# Shaping a minibinder against shikimate kinase

The surface this binder covers on Brucella abortus shikimate kinase combines glycine-rich loops, charged helix faces and patches of hydrophobic side chains. The binder, 78 residues long, meets it with two helices. All structures here are computer models of the pair, and every outcome is a prediction drawn from them, not a measurement.

Target sequence: MSGTNKQTNLHRQTETIRQLLGSKVVVLVGLMGAGKSTIGRKVANMLNLPFKDADTEIETVSRMTVAELFEAYGEVEFRDLERRVILRLLDDGPMVLATGGGAYMNAETRAAIAEAGISIWINADLDVLMERVSRRQNRPLLRNSDPRGVMQRLMDERYPVYALAELHLMTRDEKKEVIAAELIEVLAAHLEKEQAASAG

Starting binder: DDDDDDRRRRDDDDDDDDEEEREDLIDELEEYKEEVVEFLVFFFKNNDNRSKEERREIYRVAVAIMRALRQLRNRLQQ

In silico complex, binder last:
């Protein structure tokens, strides 16, 4: 009933994940501001796994920023490249992979993640998202816009699809270490449940 | 006694804090990059009435921001 028991559980849980994850990719999905890169890198470090961000990988292979890709080729071509990059990364596990907010909207991508990985929705309430987004002062793009309205419309459109993720994690105004430990707990329990189902 | 142990512990914590602070900043830049992309996508899905000049200006600003963020991330990663 002490902090020692929590540390022992976390160590056991990370060892369980390392034993059972195999080559699967842990894929974080969710809206901007949810903390996918922050939580994802912390989790990857705790599991001693690579951490990758899909948008960064897209920029590496294309040698263009995502904004440049969108301007030059439009959204359809960008989403097609995004899908192909994610599918390649799924073959290169194990790792923790943070995805851009729109990536999980593609059904082929969702199916590939279900086959070769484990999807986790980093879920947050609007107020949490707005606090994090407002700190970055996106003023040049937000001029003559309603950023809270934009976020609400994205939530309305995307949360039903993010809910299709295998695992759900509610983030909140809390230290990233606490949220990462909760992710580890949820992931370890999921893998143990899958192990038991396969044995039986 | 304990002060010596505390001093050694604080020194080790300072080194870990510096690396963690760098990683935190890198992760915040990646989150900011995602925000720029998502607002851009939203604008062009939901602003069909904007003129071509307005759309070009939005792209110009978004590209400038994204390039600046990439350069800063690269400096933080060495």
């Amino acid at each position: 009933m002490s902090g020692t028991n929590k540390q022992t559980n976390l160590h056991r849980q990370t060892e369980t994940i390392r034993q059972l994850l195999g080559s699967k990719v842990v894929v974080l999905v969710g809206l901007m501001g949810a903390g996918k890169s922050t939580i994802g890198r912390k989790v990857a470090n705790m599991l001693n796994l690579p951490f990758k961000d899909a948008d960064t990988e897209i920029e590496t292979v294309s040698r263009m920023t995502v904004a440049e890709l969108f301007e030059a080729y439009g959204e359809v071509e960008f989403r097609d490249l995004e899908r192909r990059v994610i599918l390649r990364l799924l073959d290169d596990g194990p790792m923790v992979l943070a995805t851009g907010g729109g990536a999980y909207m593609n059904a082929e991508t969702r199916a590939a993640i279900a086959e070769a990985g484990i999807s986790i929705w980093i879920n947050a309430d609007l107020d949490v998202l707005m606090e994090r987004v407002s700190r970055r002062q996106n003023r040049p793009l937000l001029r003559n816009s309603d950023p809270r309205g934009v976020m609400q419309r994205l939530m309305d459109e995307r949360y039903p699809v993010y809910a299709l993720a295998e695992l759900h994690l509610m983030t909140r105004d809390e230290k990233k270490e606490v949220i990462a430990a909760e992710l580890i707990e949820v992931l370890a329990a999921h893998l143990e449940k899958e192990q038991a189902a396969s044995a039986g | 006694d304990d002060d010596d142990d505390d001093r050694r512990r604080r020194d080790d914590d300072d080194d870990d804090d510096d690396e963690e602070e760098r990683e935190d900043l890198i992760d915040e830049l990646e989150e900011y990059k995602e925000e720029v992309v998502e607002f851009l996508v939203f604008f062009f899905k939901n602003n069909d009435n904007r003129s071509k000049e307005e759309r070009r200006e939005i792209y110009r600003v978004a590209v400038a921001i994204m390039r600046a963020l990439r350069q800063l991330r690269n400096r933080l990663q060495q």

Each round mutates the baseline, the best binder so far, and is compared with it.

## Round 1: Glu31Leu and Arg67Gly

What happens with Glu31Leu in the first helix and Arg67Gly in the second? Predicted binding is greatly reduced. Glu31 lies against the target's Gly35, Ser37 and Arg136 and hydrogen-bonds to the backbone of Lys36 and Ser37, while Arg67 pairs with the target's Glu68. Neither replacement can form those polar bonds, and the mutant finds no reliable placement. Either loss could be responsible.

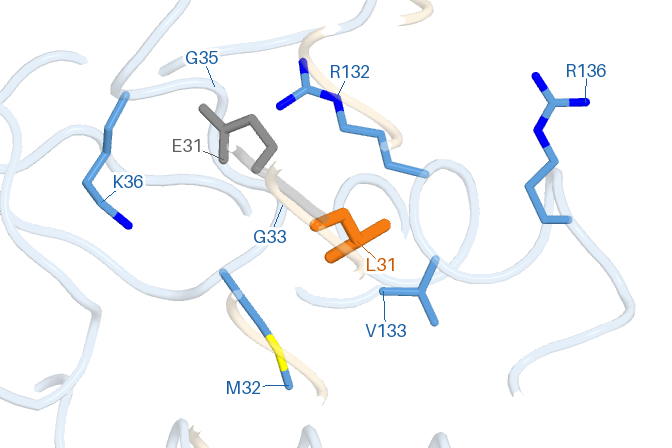
Glu31Leu near the target's Gly35, Lys36 and Arg136, with the old side chain gray, the new one orange and target residues blue. Only one of the repeated predictions is pictured each time, with dashes for its possible hydrogen bonds; the discussion ignores those that don't recur across predictions.

## Round 2: Glu31Lys

How does Glu31Lys fare alone? It is strongly disfavored by the calculation. No dependable complex emerges, so the explanation is an inference: the target's backbone NH groups and nearby Arg136 suit a carboxylate, whereas lysine brings a positive charge and cannot accept their hydrogen bonds.

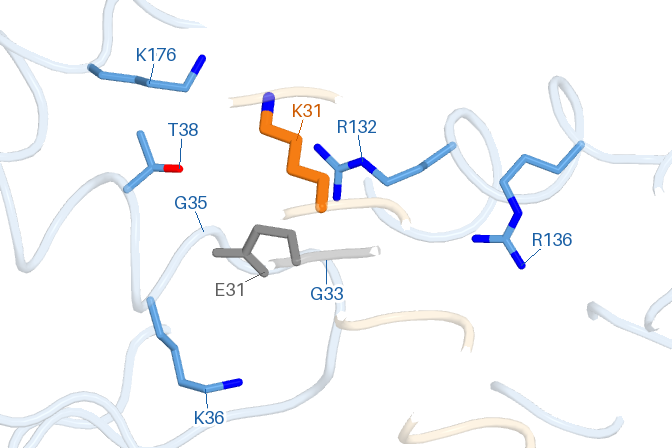
Glu31Lys beside the target's Gly35, Lys36, Arg132 and Arg136.

## Round 3: Glu28Trp, Glu31Asp and Arg67Phe

What follows from Glu28Trp, Glu31Asp and Arg67Phe? The result is a far poorer predicted binder, with no settled position on the target. Aspartate keeps the charge at 31 but may be too short to reach the target's backbone. However, bulky tryptophan also replaces a glutamate that grazes the target's Arg136, and phenylalanine cannot form the salt bridge to its Glu68, so the cause stays open.

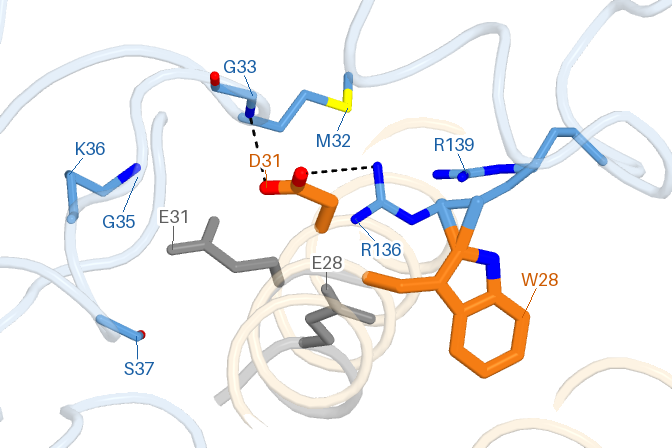
Glu31Asp and Glu28Trp near the target's Lys36, Ser37 and Arg136.

## Round 4: Glu30Asp, Glu31Lys and Val63Ile

What if Glu30Asp, Glu31Lys and Val63Ile are combined? The modelled interaction gets much weaker, and the binder's placement is uncertain. In the baseline, Glu30 hydrogen-bonds to the target's Thr56, and Val63 in the second helix touches its Ala67 and Glu68. Since Glu31Lys alone is enough for a large drop, little can be learned about the two conservative swaps.

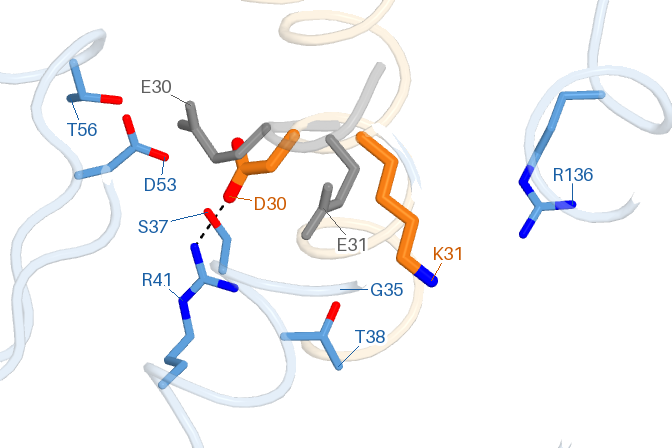
Glu31Lys and Glu30Asp by the target's Ser37, Asp53, Thr56 and Arg136.

## Round 5: Glu23Gln and Lys33Arg

What do Glu23Gln and Lys33Arg do in the first helix? Predicted binding is greatly improved, and this becomes the baseline. Lys33 bonds to the target's Thr56 and Glu59. Arginine keeps both links, adds a salt bridge to Asp53 and touches Asp55, plausibly because its broad guanidinium group can span this acidic patch. Gln23 stays against the target's Arg41 but gives up a hydrogen bond to Asn45. The contacts point toward Arg33, though neither mutation is tested alone.

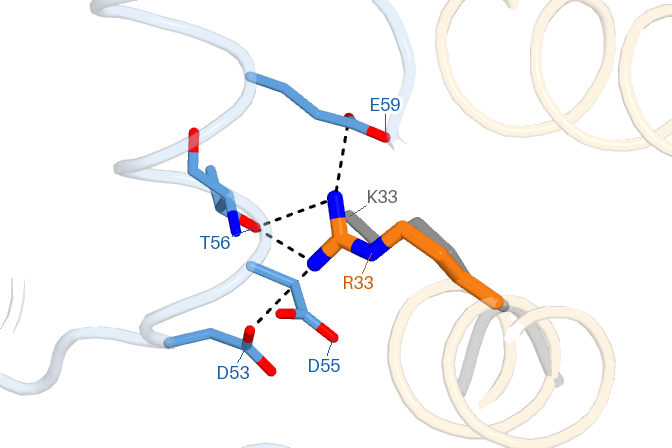
Lys33Arg among the target's Asp53, Asp55, Thr56 and Glu59.

## Round 6: Val37His

How does the first helix take Val37His? The mutation is predicted to be harmful and is dropped. Valine rests on the target's Val66 and Phe70. Histidine keeps these neighbors, reaches Phe78 and hydrogen-bonds to Asp55, but the binder's Glu38 loses its bond to the target's Gly102 backbone. Burying a polar ring in a hydrophobic patch may cost more than the new bond returns.

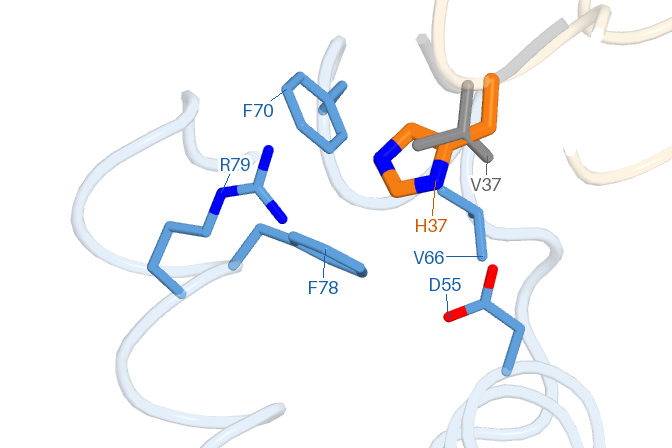
Val37His with the target's Asp55, Val66, Phe70 and Phe78.

## Round 7: Tyr32Lys and Met66Glu

What comes of Tyr32Lys and Met66Glu, one in each helix? The calculation strongly disfavors the pair and yields no trustworthy arrangement. Tyr32 lies along the target's Arg136 and Asn138, where lysine could meet charge repulsion. Met66 covers the target's Thr65, Val66 and Ala67, a largely nonpolar spot that probably suits glutamate poorly. Either or both may explain the drop.

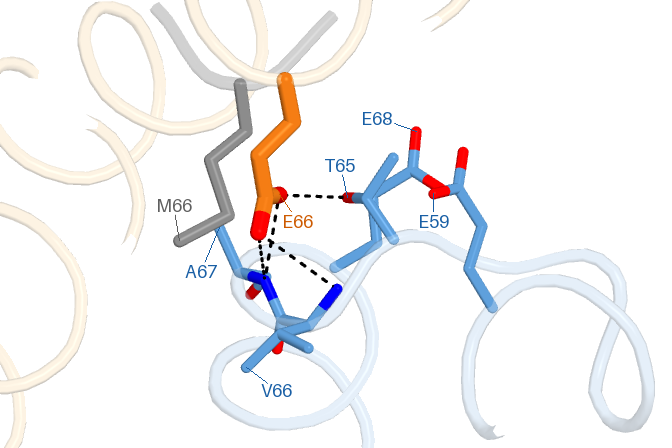
Met66Glu over the target's Thr65, Val66 and Ala67.

## Round 8: Asp27Ser

What does Asp27Ser change in the first helix? Predicted binding is improved, and the serine is carried forward. Aspartate sits against the target's Ser37 and Thr38 and forms a salt bridge with Arg41. Serine keeps the first two contacts and hydrogen-bonds to Arg41, which now also touches the binder's Ile26. Some contacts elsewhere lapse, yet a small neutral side chain seems to fit here better than a charged one.

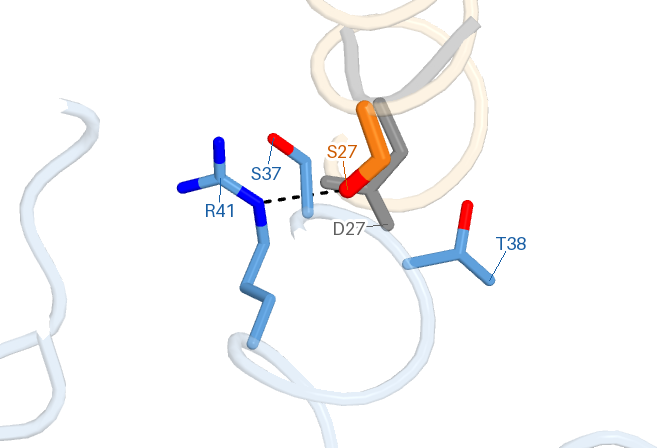
Asp27Ser next to the target's Ser37, Thr38 and Arg41.

## Round 9: Glu34Asp and Glu38Thr

What is the effect of Glu34Asp and Glu38Thr in the first helix? Predicted binding is essentially unchanged, so the baseline stays. Asp34 preserves the salt bridge to the target's Lys36 and the bond to its Gly101 backbone, though it sits near the like-charged Asp55. Thr38 still touches the target's Met32 but loses glutamate's bonds to Gly101, Gly102 and Arg158. The contacts do not explain why this costs so little.

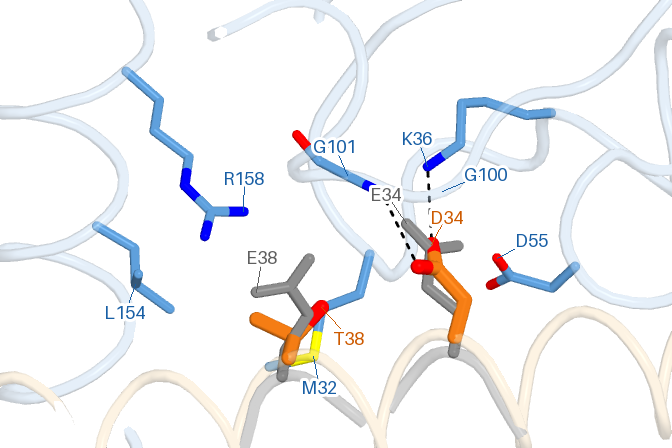
Glu34Asp and Glu38Thr near the target's Met32, Lys36, Gly101 and Arg158.

## Round 10: Ile26Trp and Leu40Trp

How do Ile26Trp and Leu40Trp fare in the first helix? Together they are predicted to be very harmful. Trp26 meets the target's Arg41, as isoleucine does, and Trp40 extends leucine's contact with Ala67 to Phe70. Meanwhile the binder's Val37 and Tyr59 both lose touch with that Phe70. The added bulk may displace well-fitted neighbors, though neither tryptophan can be singled out.

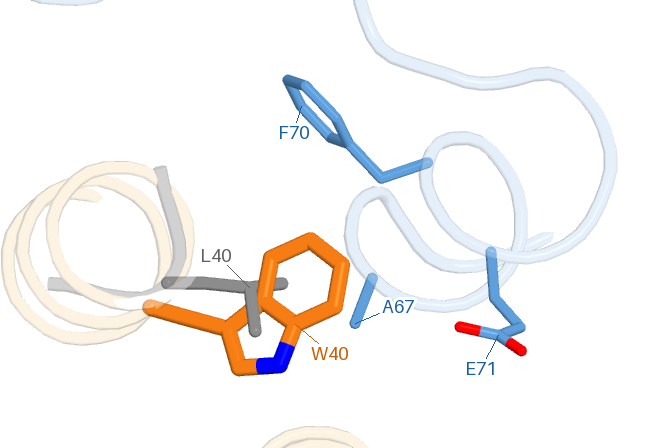
Leu40Trp beside the target's Ala67, Phe70 and Glu71.

## Round 11: Ile58Leu

What about Ile58Leu in the second helix? It is predicted to be harmless but no real gain, and is not kept. Leucine settles against the target's Leu141, which isoleucine only brushes, while some contacts elsewhere fade. These similar hydrophobic side chains seem interchangeable at this edge.

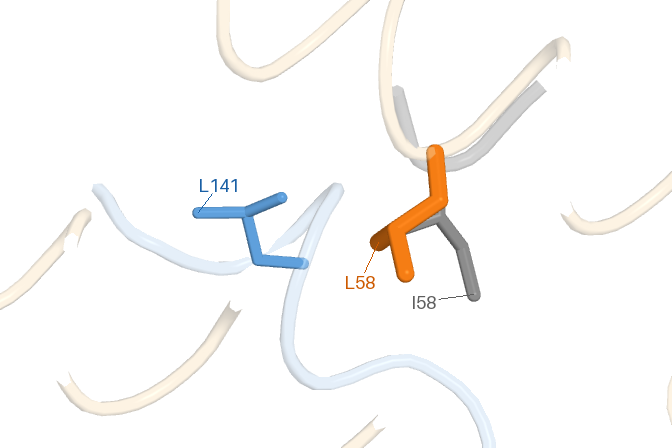
Ile58Leu facing the target's Leu141.

## Round 12: Val37Phe, Phe44Gln and Met66Ile

Where do Val37Phe, Phe44Gln and Met66Ile lead? They make a better predicted binder, and all three enter the baseline. Phe37 extends valine's contacts with the target's Val66 and Phe70 to Ala67 and Phe78, filling the patch with a nonpolar ring. Gln44 touches Phe70, whereas the old phenylalanine has no lasting partner. Ile66 covers the same target residues as methionine. This round alone cannot divide the credit.

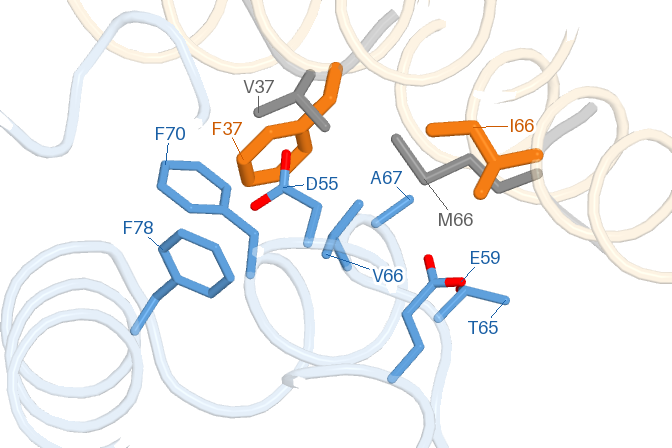
Met66Ile and Val37Phe around the target's Thr65, Val66, Ala67, Phe70 and Phe78.

## Round 13: Asp24Tyr, Ser27Trp and Val36Trp

What happens with Asp24Tyr, Ser27Trp and Val36Trp along the first helix? The modelled interaction becomes much weaker. Tyr24 gives up a salt bridge to the target's Lys42 and finds no stable replacement. Trp27 lies against the target's Ser37, Thr38 and Arg41 without serine's hydrogen bonds. Trp36 keeps valine's contact with the target's Leu141 and adds a bond to Asn138. Lost polar bonds and crowding are both plausible causes.

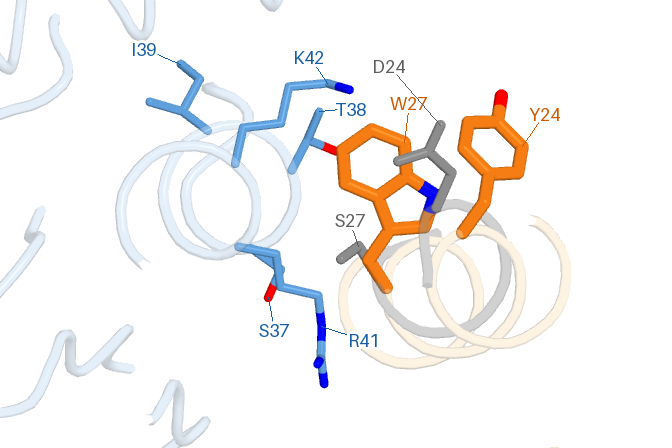
Ser27Trp and Asp24Tyr by the target's Ser37, Thr38, Arg41 and Lys42.

## Round 14: Phe37Val

What does the single reversal Phe37Val show? Predicted binding is reduced, so phenylalanine stays. Valine still reaches the target's Val66 and Phe70 but falls short of Ala67 and Phe78. This isolates a contribution from Phe37. Taken with the histidine result, it suggests that the patch rewards a side chain that is both large and nonpolar.

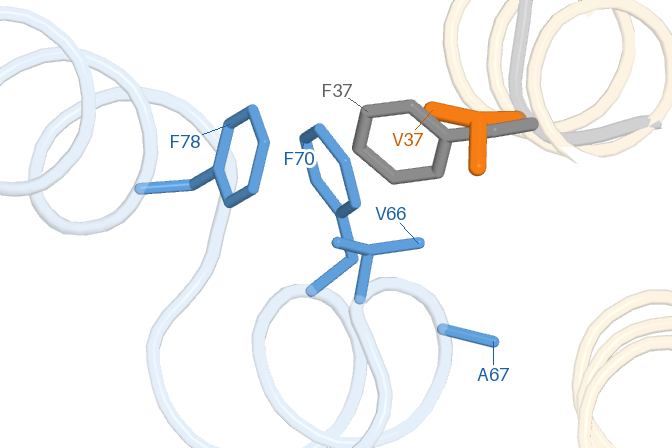
Phe37Val against the target's Val66, Ala67, Phe70 and Phe78.

## Round 15: Ile65Arg

Does Ile65Arg in the second helix matter? It leaves predicted binding about the same and is not adopted. In this baseline isoleucine has no persistent target contact, while arginine reaches the backbone of the target's Gln137. A hydrogen bond at the rim, probably in competition with water, may be worth little.

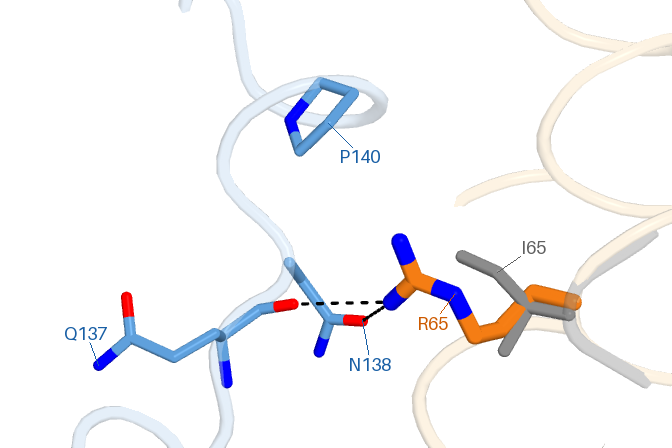
Ile65Arg near the target's Gln137, Asn138 and Pro140.

## The resulting design

The best design is the one from round 12, carrying Glu23Gln, Asp27Ser, Lys33Arg, Val37Phe, Phe44Gln and Met66Ile. It is a far better predicted binder than the start, and its interface is modelled with confidence.

Final binder: DDDDDDRRRRDDDDDDDDEEERQDLISELEEYREEVFEFLVFFQKNNDNRSKEERREIYRVAVAIIRALRQLRNRLQQ

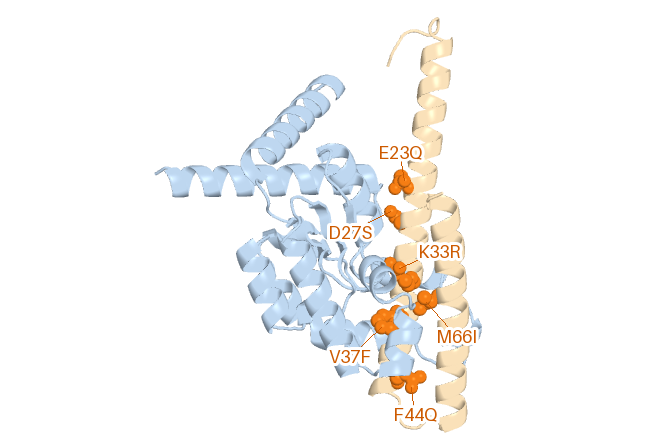
The whole final complex, with the target pale blue, the binder pale orange and side chains that differ from the start shown as orange spheres.

## What does this target want from a binder?

The predictions favor a first helix that matches each patch in turn. Glutamate at binder position 31 bonds to the backbone around the target's Ser37 and pairs with Arg136. Every design replacing it fares far worse, although only lysine is tested alone. Position 27 does best with a small hydrogen-bonding serine, and position 37 with phenylalanine against the target's Val66, Phe70 and Phe78. Arginine at 33, bridging the target's Asp53 and Glu59, is favored in combination with Gln23.

The models also rest the binder's Glu35 against the target's Arg136, and its Phe39 and Phe42 around the target's Val150, but these positions are never varied. Binder positions 34, 38, 58 and 65 tolerate the swaps tried.

The calculations argue against a positive charge at 31 and histidine at 37. With less certainty, since these mutations come in groups, they also disfavor charges at 32 and 66, tryptophans crowded into the first helix, and giving up the salt bridges at 24 and 67.